# Mutating a minibinder against a Thauera phage protein

The starting design is a 63-residue minibinder with two helices, and its target is a phage protein from Thauera, possibly a single domain of it.

Target sequence: MNRRRLRARPTIADMAKAFGCVDAMLDKLSQGWIHEIQGQPVFKNPADETWYDIPAALAGWIDLWQRIATKRSLDIDLKPLAKLAAKLNHGVPLQPAEVAACIEIVTACKRAYRRMDVYEIGSLVRTQLIANEVELHGLTGVEA

Starting design: MSKDFFDPDKPSKKFLEHLLEISEETKEELEKGSDRPIADYIRLKGVRGLIKIVKRKLEEMAQ

Here is the predicted structure of the unmutated complex.
């Protein structure tokens, strides 16, 4: 039997699933208005009918993709997304160019994801979920 | 921003309870993980944030 590794590239449906939420969120932001609950920016994802905290979702994007970029030595600058999230958290108006820059970063993430093994990415996300649970419960002792 | 828009000063308790129920179900599904999970992680962070907001509002309404 051959000792061949199989690579599981994302399908077109996997791409839509992986990026549909962030795409819809950035498209909404590019329209120049957002919904709020108690002053917190929120967004309803049309694909799953669920509402999301926008700055929290962006923080998740940054957290995950920083780990992916580091692990895979990718040249992806996430600072514009961090700035966008910070402005949203503080009610600072967004510039159209700032949203466009974030769309370009997501485009770069899509390009990178198309070349990845979905099982390897599953491992990275599980690692991030574990790290998040450790931080949430204060198990590191250096969470500040 | 009150009449035809979701307004944090005017959401019904029933609407917020329904929203919380949906969001908790989504969160639980996402916490199980998947073999293709990039969006799952981002949605998990976003839905956890939303749950905090809705719970806070429901607590205010119960006072």
């Amino acid at each position: 039997m051959n000792r061949r590794r199989l690579r599981a590239r994302p399908t077109i449906a996997d791409m839509a699933k992986a990026f549909g939420c962030v795409d819809a969120m950035l498209d909404k932001l590019s329209q120049g208005w957002i919904h709020e609950i108690q002053g917190q920016p929120v967004f309803k994802n049309p694909a799953d009918e669920t509402w999301y905290d926008i700055p929290a979702a962006l923080a998740g994007w940054i957290d995950l993709w920083q780990r992916i970029a580091t692990k895979r030595s990718l040249d992806i600058d996430l600072k514009p997304l961090a700035k966008l999230a910070a402005k949203l958290n503080h009610g600072v108006p967004l510039q159209p160019a700032e949203v466009a820059a974030c769309i370009e970063i997501v485009t770069a993430c899509k390009r990178a994801y198309r070349r990845m093994d979905v099982y390897e990415i599953g491992s990275l996300v599980r690692t991030q979920l574990i790290a998040n649970e450790v931080e949430l419960h204060g198990l590191t002792g250096v969470e500040a | 921003m009150s009449k035809d828009f979701f307004d944090p000063d005017k959401p019904s308790k029933k609407f917020l309870e329904h929203l919380l129920e949906i969001s908790e179900e989504t969160k639980e599904e996402l916490e199980k993980g998947s073999d293709r999970p990039i969006a799952d992680y981002i949605r998990l962070k976003g839905v956890r944030g939303l749950i905090k907001i809705v719970k806070r509002k429901l607590e205010e309404m119960a006072q």

All structures and binding outcomes here are computer predictions, with nothing measured.

The binder's second helix makes most of the contact. Its Ile38, Tyr41 and Ile42 lie against target helices bearing Trp61, Leu64 and Val125. Further along, binder Gly46 forms a backbone-to-backbone hydrogen bond with target Asp53, and binder Leu50 rests on target strands. Binder Arg36, Arg43 and Arg48 form salt bridges with target Asp14, Asp48 and Glu133, respectively.

Every mutation is in the binder. Each mutant is made from, and compared with, the best design so far, called the baseline.

## Leu19 to Asp, Ile38 to Val

Is this mutant an improvement over the baseline for binding the target?

Prediction: No, it is on par. Asp19, in the first helix, touches target Trp51 as leucine does. The shorter Val38 keeps target Ala18, Leu64 and Tyr113 but loses Trp65 and Ile121, so this hydrophobic pocket seems to tolerate a little empty space.

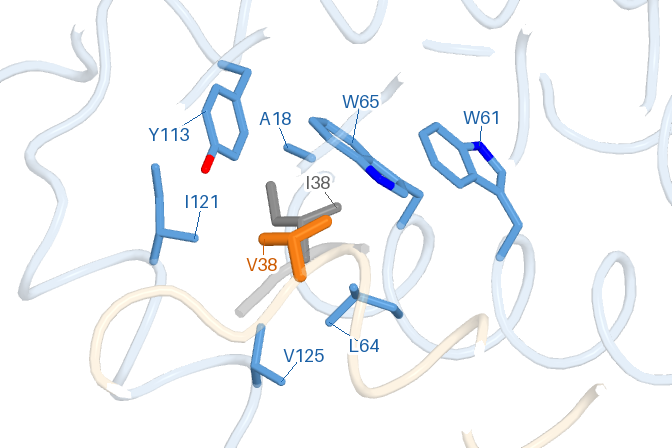
Ile38 to Val near target Ala18, Leu64 and Tyr113, with the old side chain gray, the new one orange and target residues blue. Here and below, any dashes link polar atoms that lie close in one sampled model; the text follows the consensus of the predictions, so the two can differ.

## Asp35 to Glu, Arg56 to Lys

In terms of binding, is this pair an improvement or a regression?

Prediction: A regression. The binder adopts a different pose, in which Glu35, at a previously unengaged loop position, meets target Trp33 and His35 and forms a salt bridge with Lys28. Lys56 loses arginine's faint contact with target Gln38. The new salt bridge apparently cannot make up for the move.

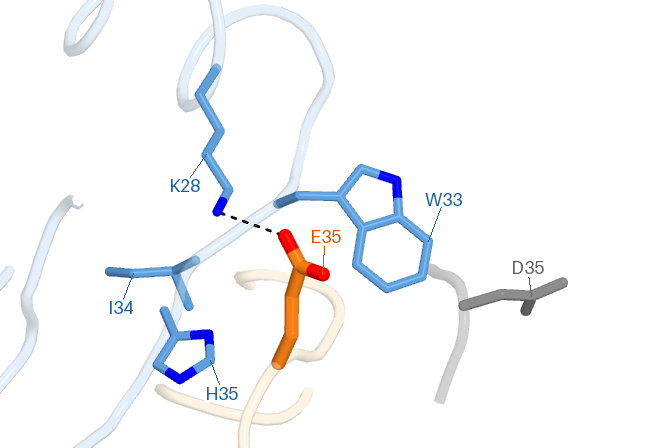
Asp35 to Glu near target Lys28, Trp33 and His35, with the old binder laid onto the new pose.

## Phe6 to Tyr, Arg43 to Ser

Does this mutant bind less or more avidly than the baseline?

Prediction: Far less avidly, and in a different pose. Neither residue at position 6 holds the target steadily. Ser43 gives up arginine's salt bridge to target Asp48, hydrogen bond to Tyr52 and contact with Cys21, making it the likelier cause.

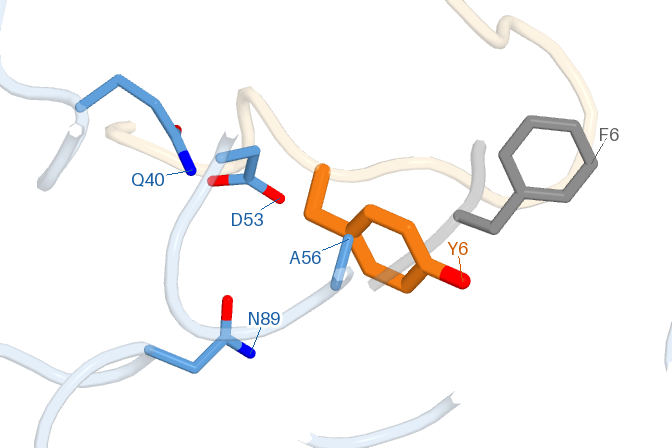
Phe6 to Tyr with target Gln40, Asp53 and Ala56, the old binder laid onto the new pose.

## Arg36 to Ile, Lys45 to Asp, Leu50 to Arg

Does this mutant bind more tightly than the baseline does?

Prediction: No, far less tightly, with no reliable pose. The mutations remove the side chains that pair with target Asp14, hydrogen-bond to Asn132, and cover Val42, Trp51 and Tyr52. A charged arginine plausibly suits that last, hydrophobic patch poorly, but the effects cannot be separated.

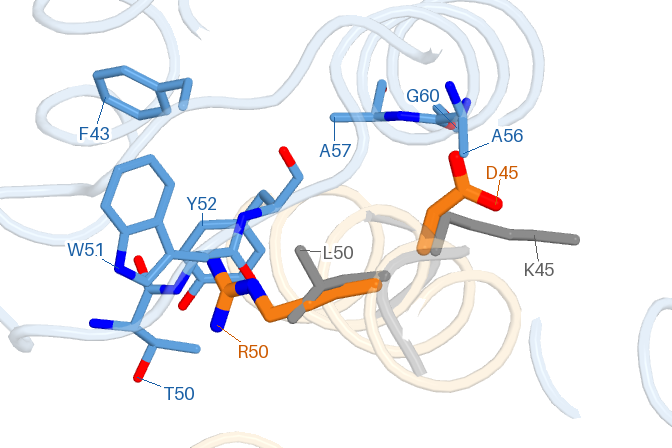
Leu50 to Arg and Lys45 to Asp near target Trp51, Tyr52 and Gly60, with the mutant laid onto the earlier pose.

## Arg36 to Gln, Ala39 to Pro, Lys45 to Glu

Is binding lost with these mutations?

Prediction: No, it is preserved. Gln36 gives up the salt bridge to target Asp14, and Glu45 keeps target Gly60 but loses the hydrogen bond to Asn132. Pro39 takes over target Gly122 and Val125 from binder Pro37, where alanine only grazes target Lys17 and Ala18. Neither positive charge appears essential in this combination.

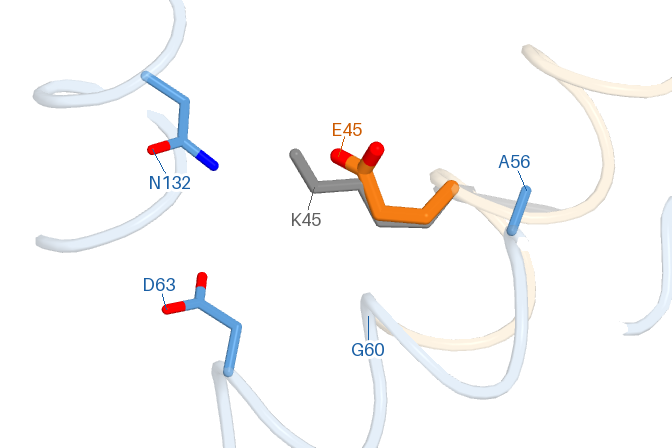
Lys45 to Glu near target Gly60, Asp63 and Asn132.

## Phe5 to Thr, Pro8 to Trp, Gly46 to Leu

Would this mutant bind more weakly or more strongly?

Prediction: Much more weakly, most likely; no convincing pose emerges. In the baseline, loop residues Phe5 and Pro8 lie along target His35, Glu36 and Ile37, while Gly46 bonds to the backbone of target Asp53. Leucine may obstruct that close approach, though the loop mutations could also contribute.

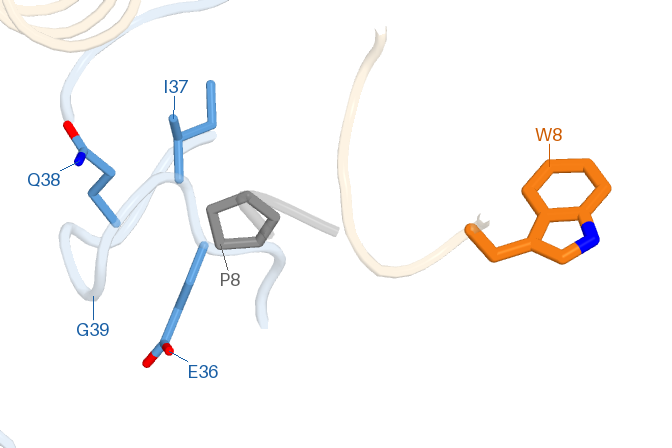
Pro8 to Trp near target Glu36, Ile37 and Gln38, with the mutant laid onto the earlier pose.

## Ala39 to Ile, Glu60 to Pro

Does this pair improve on the baseline?

Prediction: No, it is a step backward. Ile39 gains hydrophobic contact with target Val125 and Leu129, but Pro60 loses glutamate's hydrogen bond to target Gln38. Proline lacks a backbone amide hydrogen and may also fray the end of the helix.

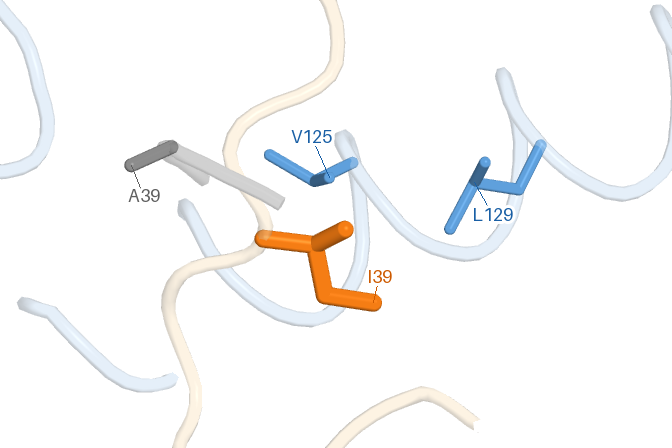
Ala39 to Ile near target Val125 and Leu129, with the old binder laid onto the new pose.

## Asp35 to Leu, Gly46 to Phe, Leu50 to Ile

For binding, is this mutant an improvement or a regression?

Prediction: A large regression. The pose changes, bringing the formerly unengaged position 35 against target Trp33 and His35. Phe46 and Ile50 have no lasting target contact, so both the backbone bond and the hydrophobic strand contact disappear. Bulk at position 46 is again a suspect.

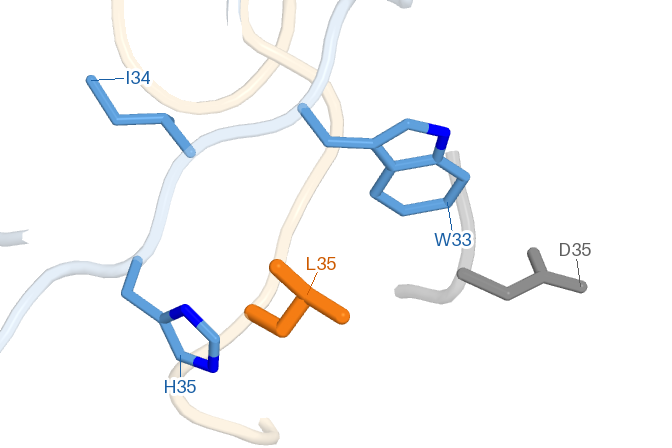
Asp35 to Leu near target Trp33 and His35, with the old binder laid onto the new pose.

## Phe6 to Asn, Arg36 to Asn

Does this pair bind less or more avidly?

Prediction: More avidly. Asn36 trades the salt bridge with target Asp14 for hydrogen bonds to the backbone of target Lys17 and Ala18, a job that suits a short amide. Binder Ile42 gains target Gly60, and binder Lys45 pairs with target Asp63. Asn6, like phenylalanine, makes no steady contact, so Asn36 is the more visible explanation, although it is not tested alone. Both mutations enter the baseline.

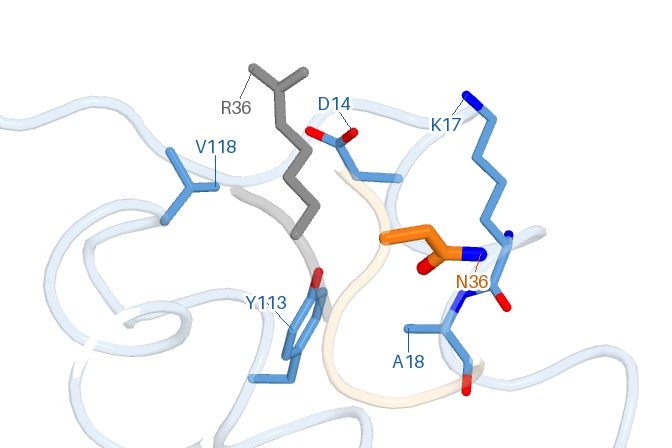
Arg36 to Asn near target Asp14, Lys17 and Ala18.

## Pro8 to Ala, Pro11 to Val

Does this mutant bind more tightly than the new baseline?

Prediction: No, about as tightly. Ala8 brushes target Glu36 much as proline does, and Val11 loses target Gln38. Binder Phe5 settles onto target His35, Ile37 and Trp51, perhaps compensating. The baseline stands.

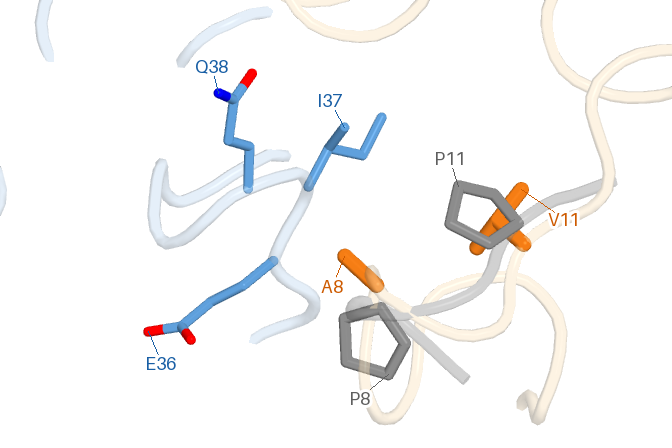
Pro8 to Ala and Pro11 to Val near target Glu36, Ile37 and Gln38.

## Asp9 to Gln, Ile38 to Met, Tyr41 to His

Does this combination cost binding?

Prediction: No, binding holds level. Position 9 stays peripheral. Met38 remains in the pocket, gaining target Phe19 and Trp65 but losing Ile121. His41 keeps target Leu64 and replaces tyrosine's hydrogen bond to Gln128 with bonds to Asp63 and the Gly60 backbone. Another polar ring seems able to serve here.

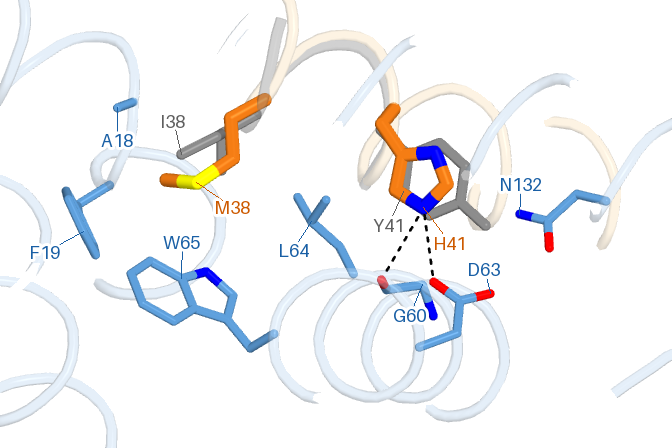
Tyr41 to His and Ile38 to Met near target Phe19, Gly60, Asp63 and Leu64.

## Tyr41 to Phe, Gly46 to Phe

Would this pair bind more weakly or more strongly?

Prediction: Far more weakly, most likely, with no dependable pose. Phe41 lacks the hydroxyl that bonds to target Gln128, and Phe46 puts a ring where the binder's backbone meets target Asp53. Earlier results at position 46 point toward crowding, without clearing Phe41.

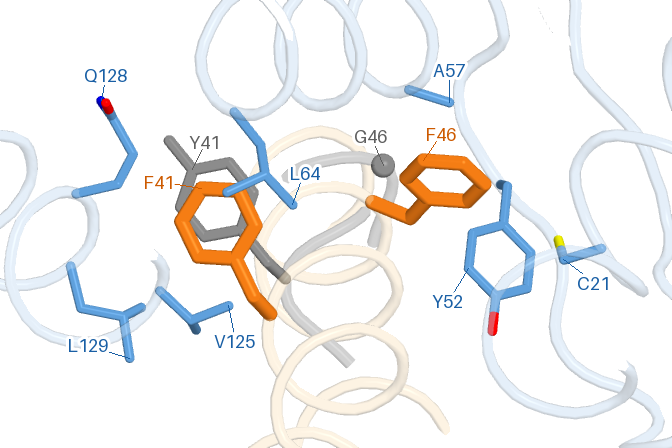
Tyr41 to Phe and Gly46 to Phe near target Tyr52, Ala57, Leu64 and Gln128.

## Lys45 to Leu, Gly46 to Asp

Is this mutant an improvement over the baseline?

Prediction: No, it is a large step backward, again without a trustworthy pose. Leu45 cannot reproduce lysine's bonds to target Asp63 and Asn132. Asp46 brings a side chain and a like charge toward target Asp53. Since an earlier mutant tolerates losing Lys45, replacing glycine is the likelier problem.

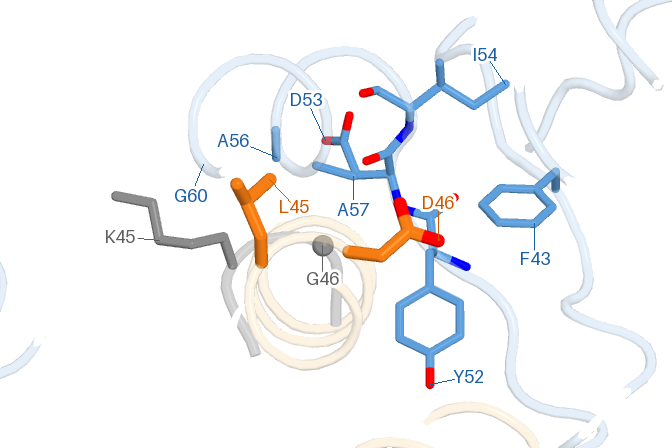
Gly46 to Asp and Lys45 to Leu near target Tyr52, Asp53 and Gly60, with the mutant laid onto the earlier pose.

## Lys13 to Leu, Asp40 to Leu, Ile53 to Val

In binding terms, is this an improvement or a regression?

Prediction: An improvement. Positions 13 and 40 make no steady target contact before or after. Val53 keeps target Gln40 and exchanges target Asp53 for the hydrophobic Ile37. Elsewhere, binder Asn6 bonds to the backbone of target Glu49, binder Ile22 replaces Thr26 against target Thr50, and binder Lys27 reaches target Glu133. The first helix may be settling differently, but the contacts single out no mutation. All three are carried forward.

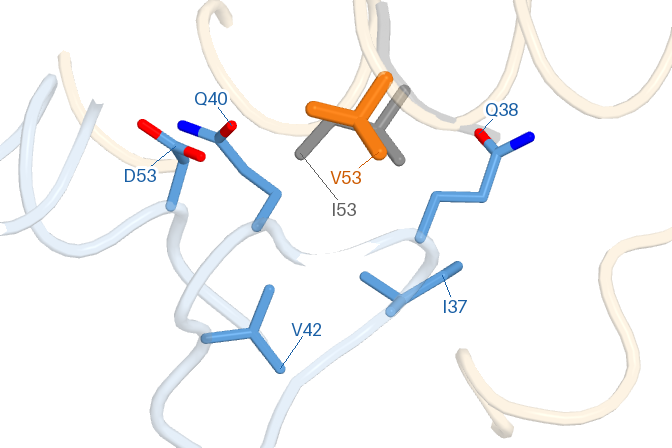
Ile53 to Val near target Ile37, Gln40 and Asp53.

## Leu30 to Lys, Ile38 to Met, Leu50 to Val

Does this mutant bind less or more avidly?

Prediction: Less avidly. Lys30 still touches target Leu129, though a charged residue suits it less than leucine. Met38 loses target Trp61 and Ile121 while gaining Val125, and Val50 adds target Tyr52 and Asp53 to its contact with Trp51. Binder Lys45 loses its salt bridge to target Asp63. The contacts leave the cause unclear, especially as an earlier mutant tolerates Met38.

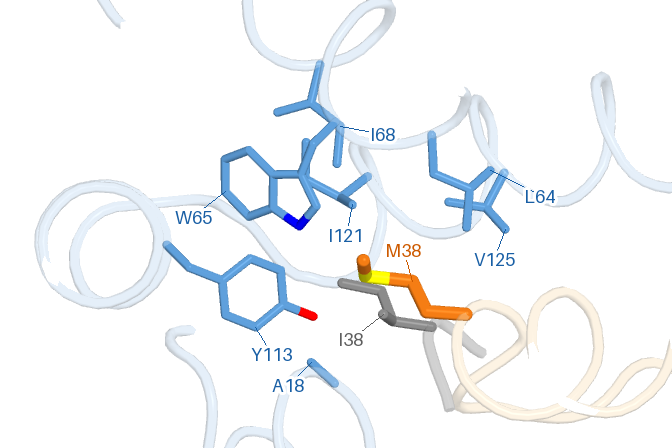
Ile38 to Met near target Leu64, Trp65, Tyr113 and Val125.

## Leu30 to Met, Ile42 to Ser

Does this pair bind more tightly than the baseline?

Prediction: No, less tightly. Met30 keeps leucine's contact with target Leu129. Isoleucine at position 42 covers target Ala57, Gly60 and Trp61, whereas the small, polar serine only skims this surface, which probably explains the decline. The salt bridge between binder Lys45 and target Asp63 also disappears.

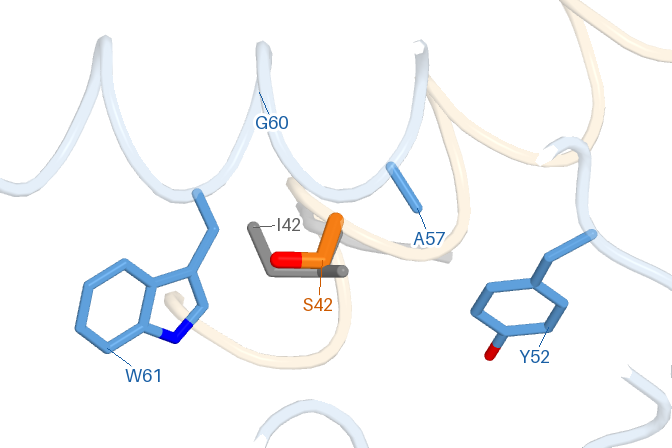
Ile42 to Ser near target Ala57, Gly60 and Trp61.

## The final design and what the target favors

The best design carries Phe6 to Asn, Lys13 to Leu, Arg36 to Asn, Asp40 to Leu and Ile53 to Val. It is predicted to bind far better than the start, with a confidently modelled interface.

Final design: MSKDFNDPDKPSLKFLEHLLEISEETKEELEKGSDNPIALYIRLKGVRGLIKVVKRKLEEMAQ

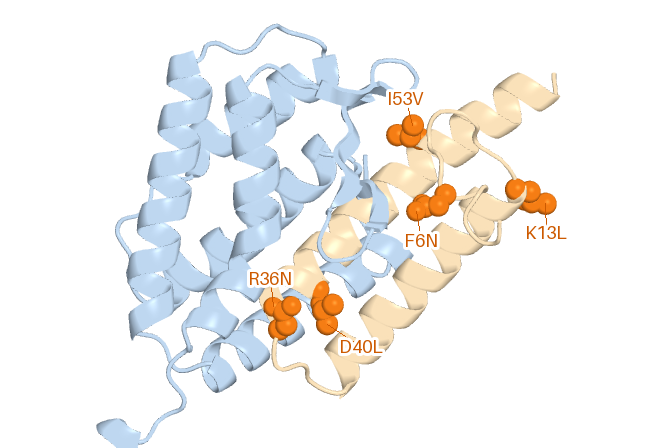
The final complex, with the target pale blue, the binder pale orange and side chains that differ from the start as orange spheres.

The predictions favor an interface carried by the binder's second helix. Position 38 suits a hydrophobic side chain in the pocket around target Leu64 and Tyr113, with some freedom of shape. Position 41 suits a ring that can hydrogen-bond, and position 42 a substantial hydrophobic residue against target Trp61. Glycine is favored at 46, beside target Asp53: every mutant replacing it fares far worse, although each carries other mutations too.

With less certainty, the predictions favor Arg43 opposite target Asp48, Leu50 on target Trp51 and Glu60 beside target Gln38. Asn36 and Val53 each arrive with an improvement, sharing it with other mutations, while the prolines at 8 and 11 appear replaceable. The things to avoid are a side chain at 46, serine at 42 or 43, proline late in the second helix, and new contacts that come at the price of the original pose.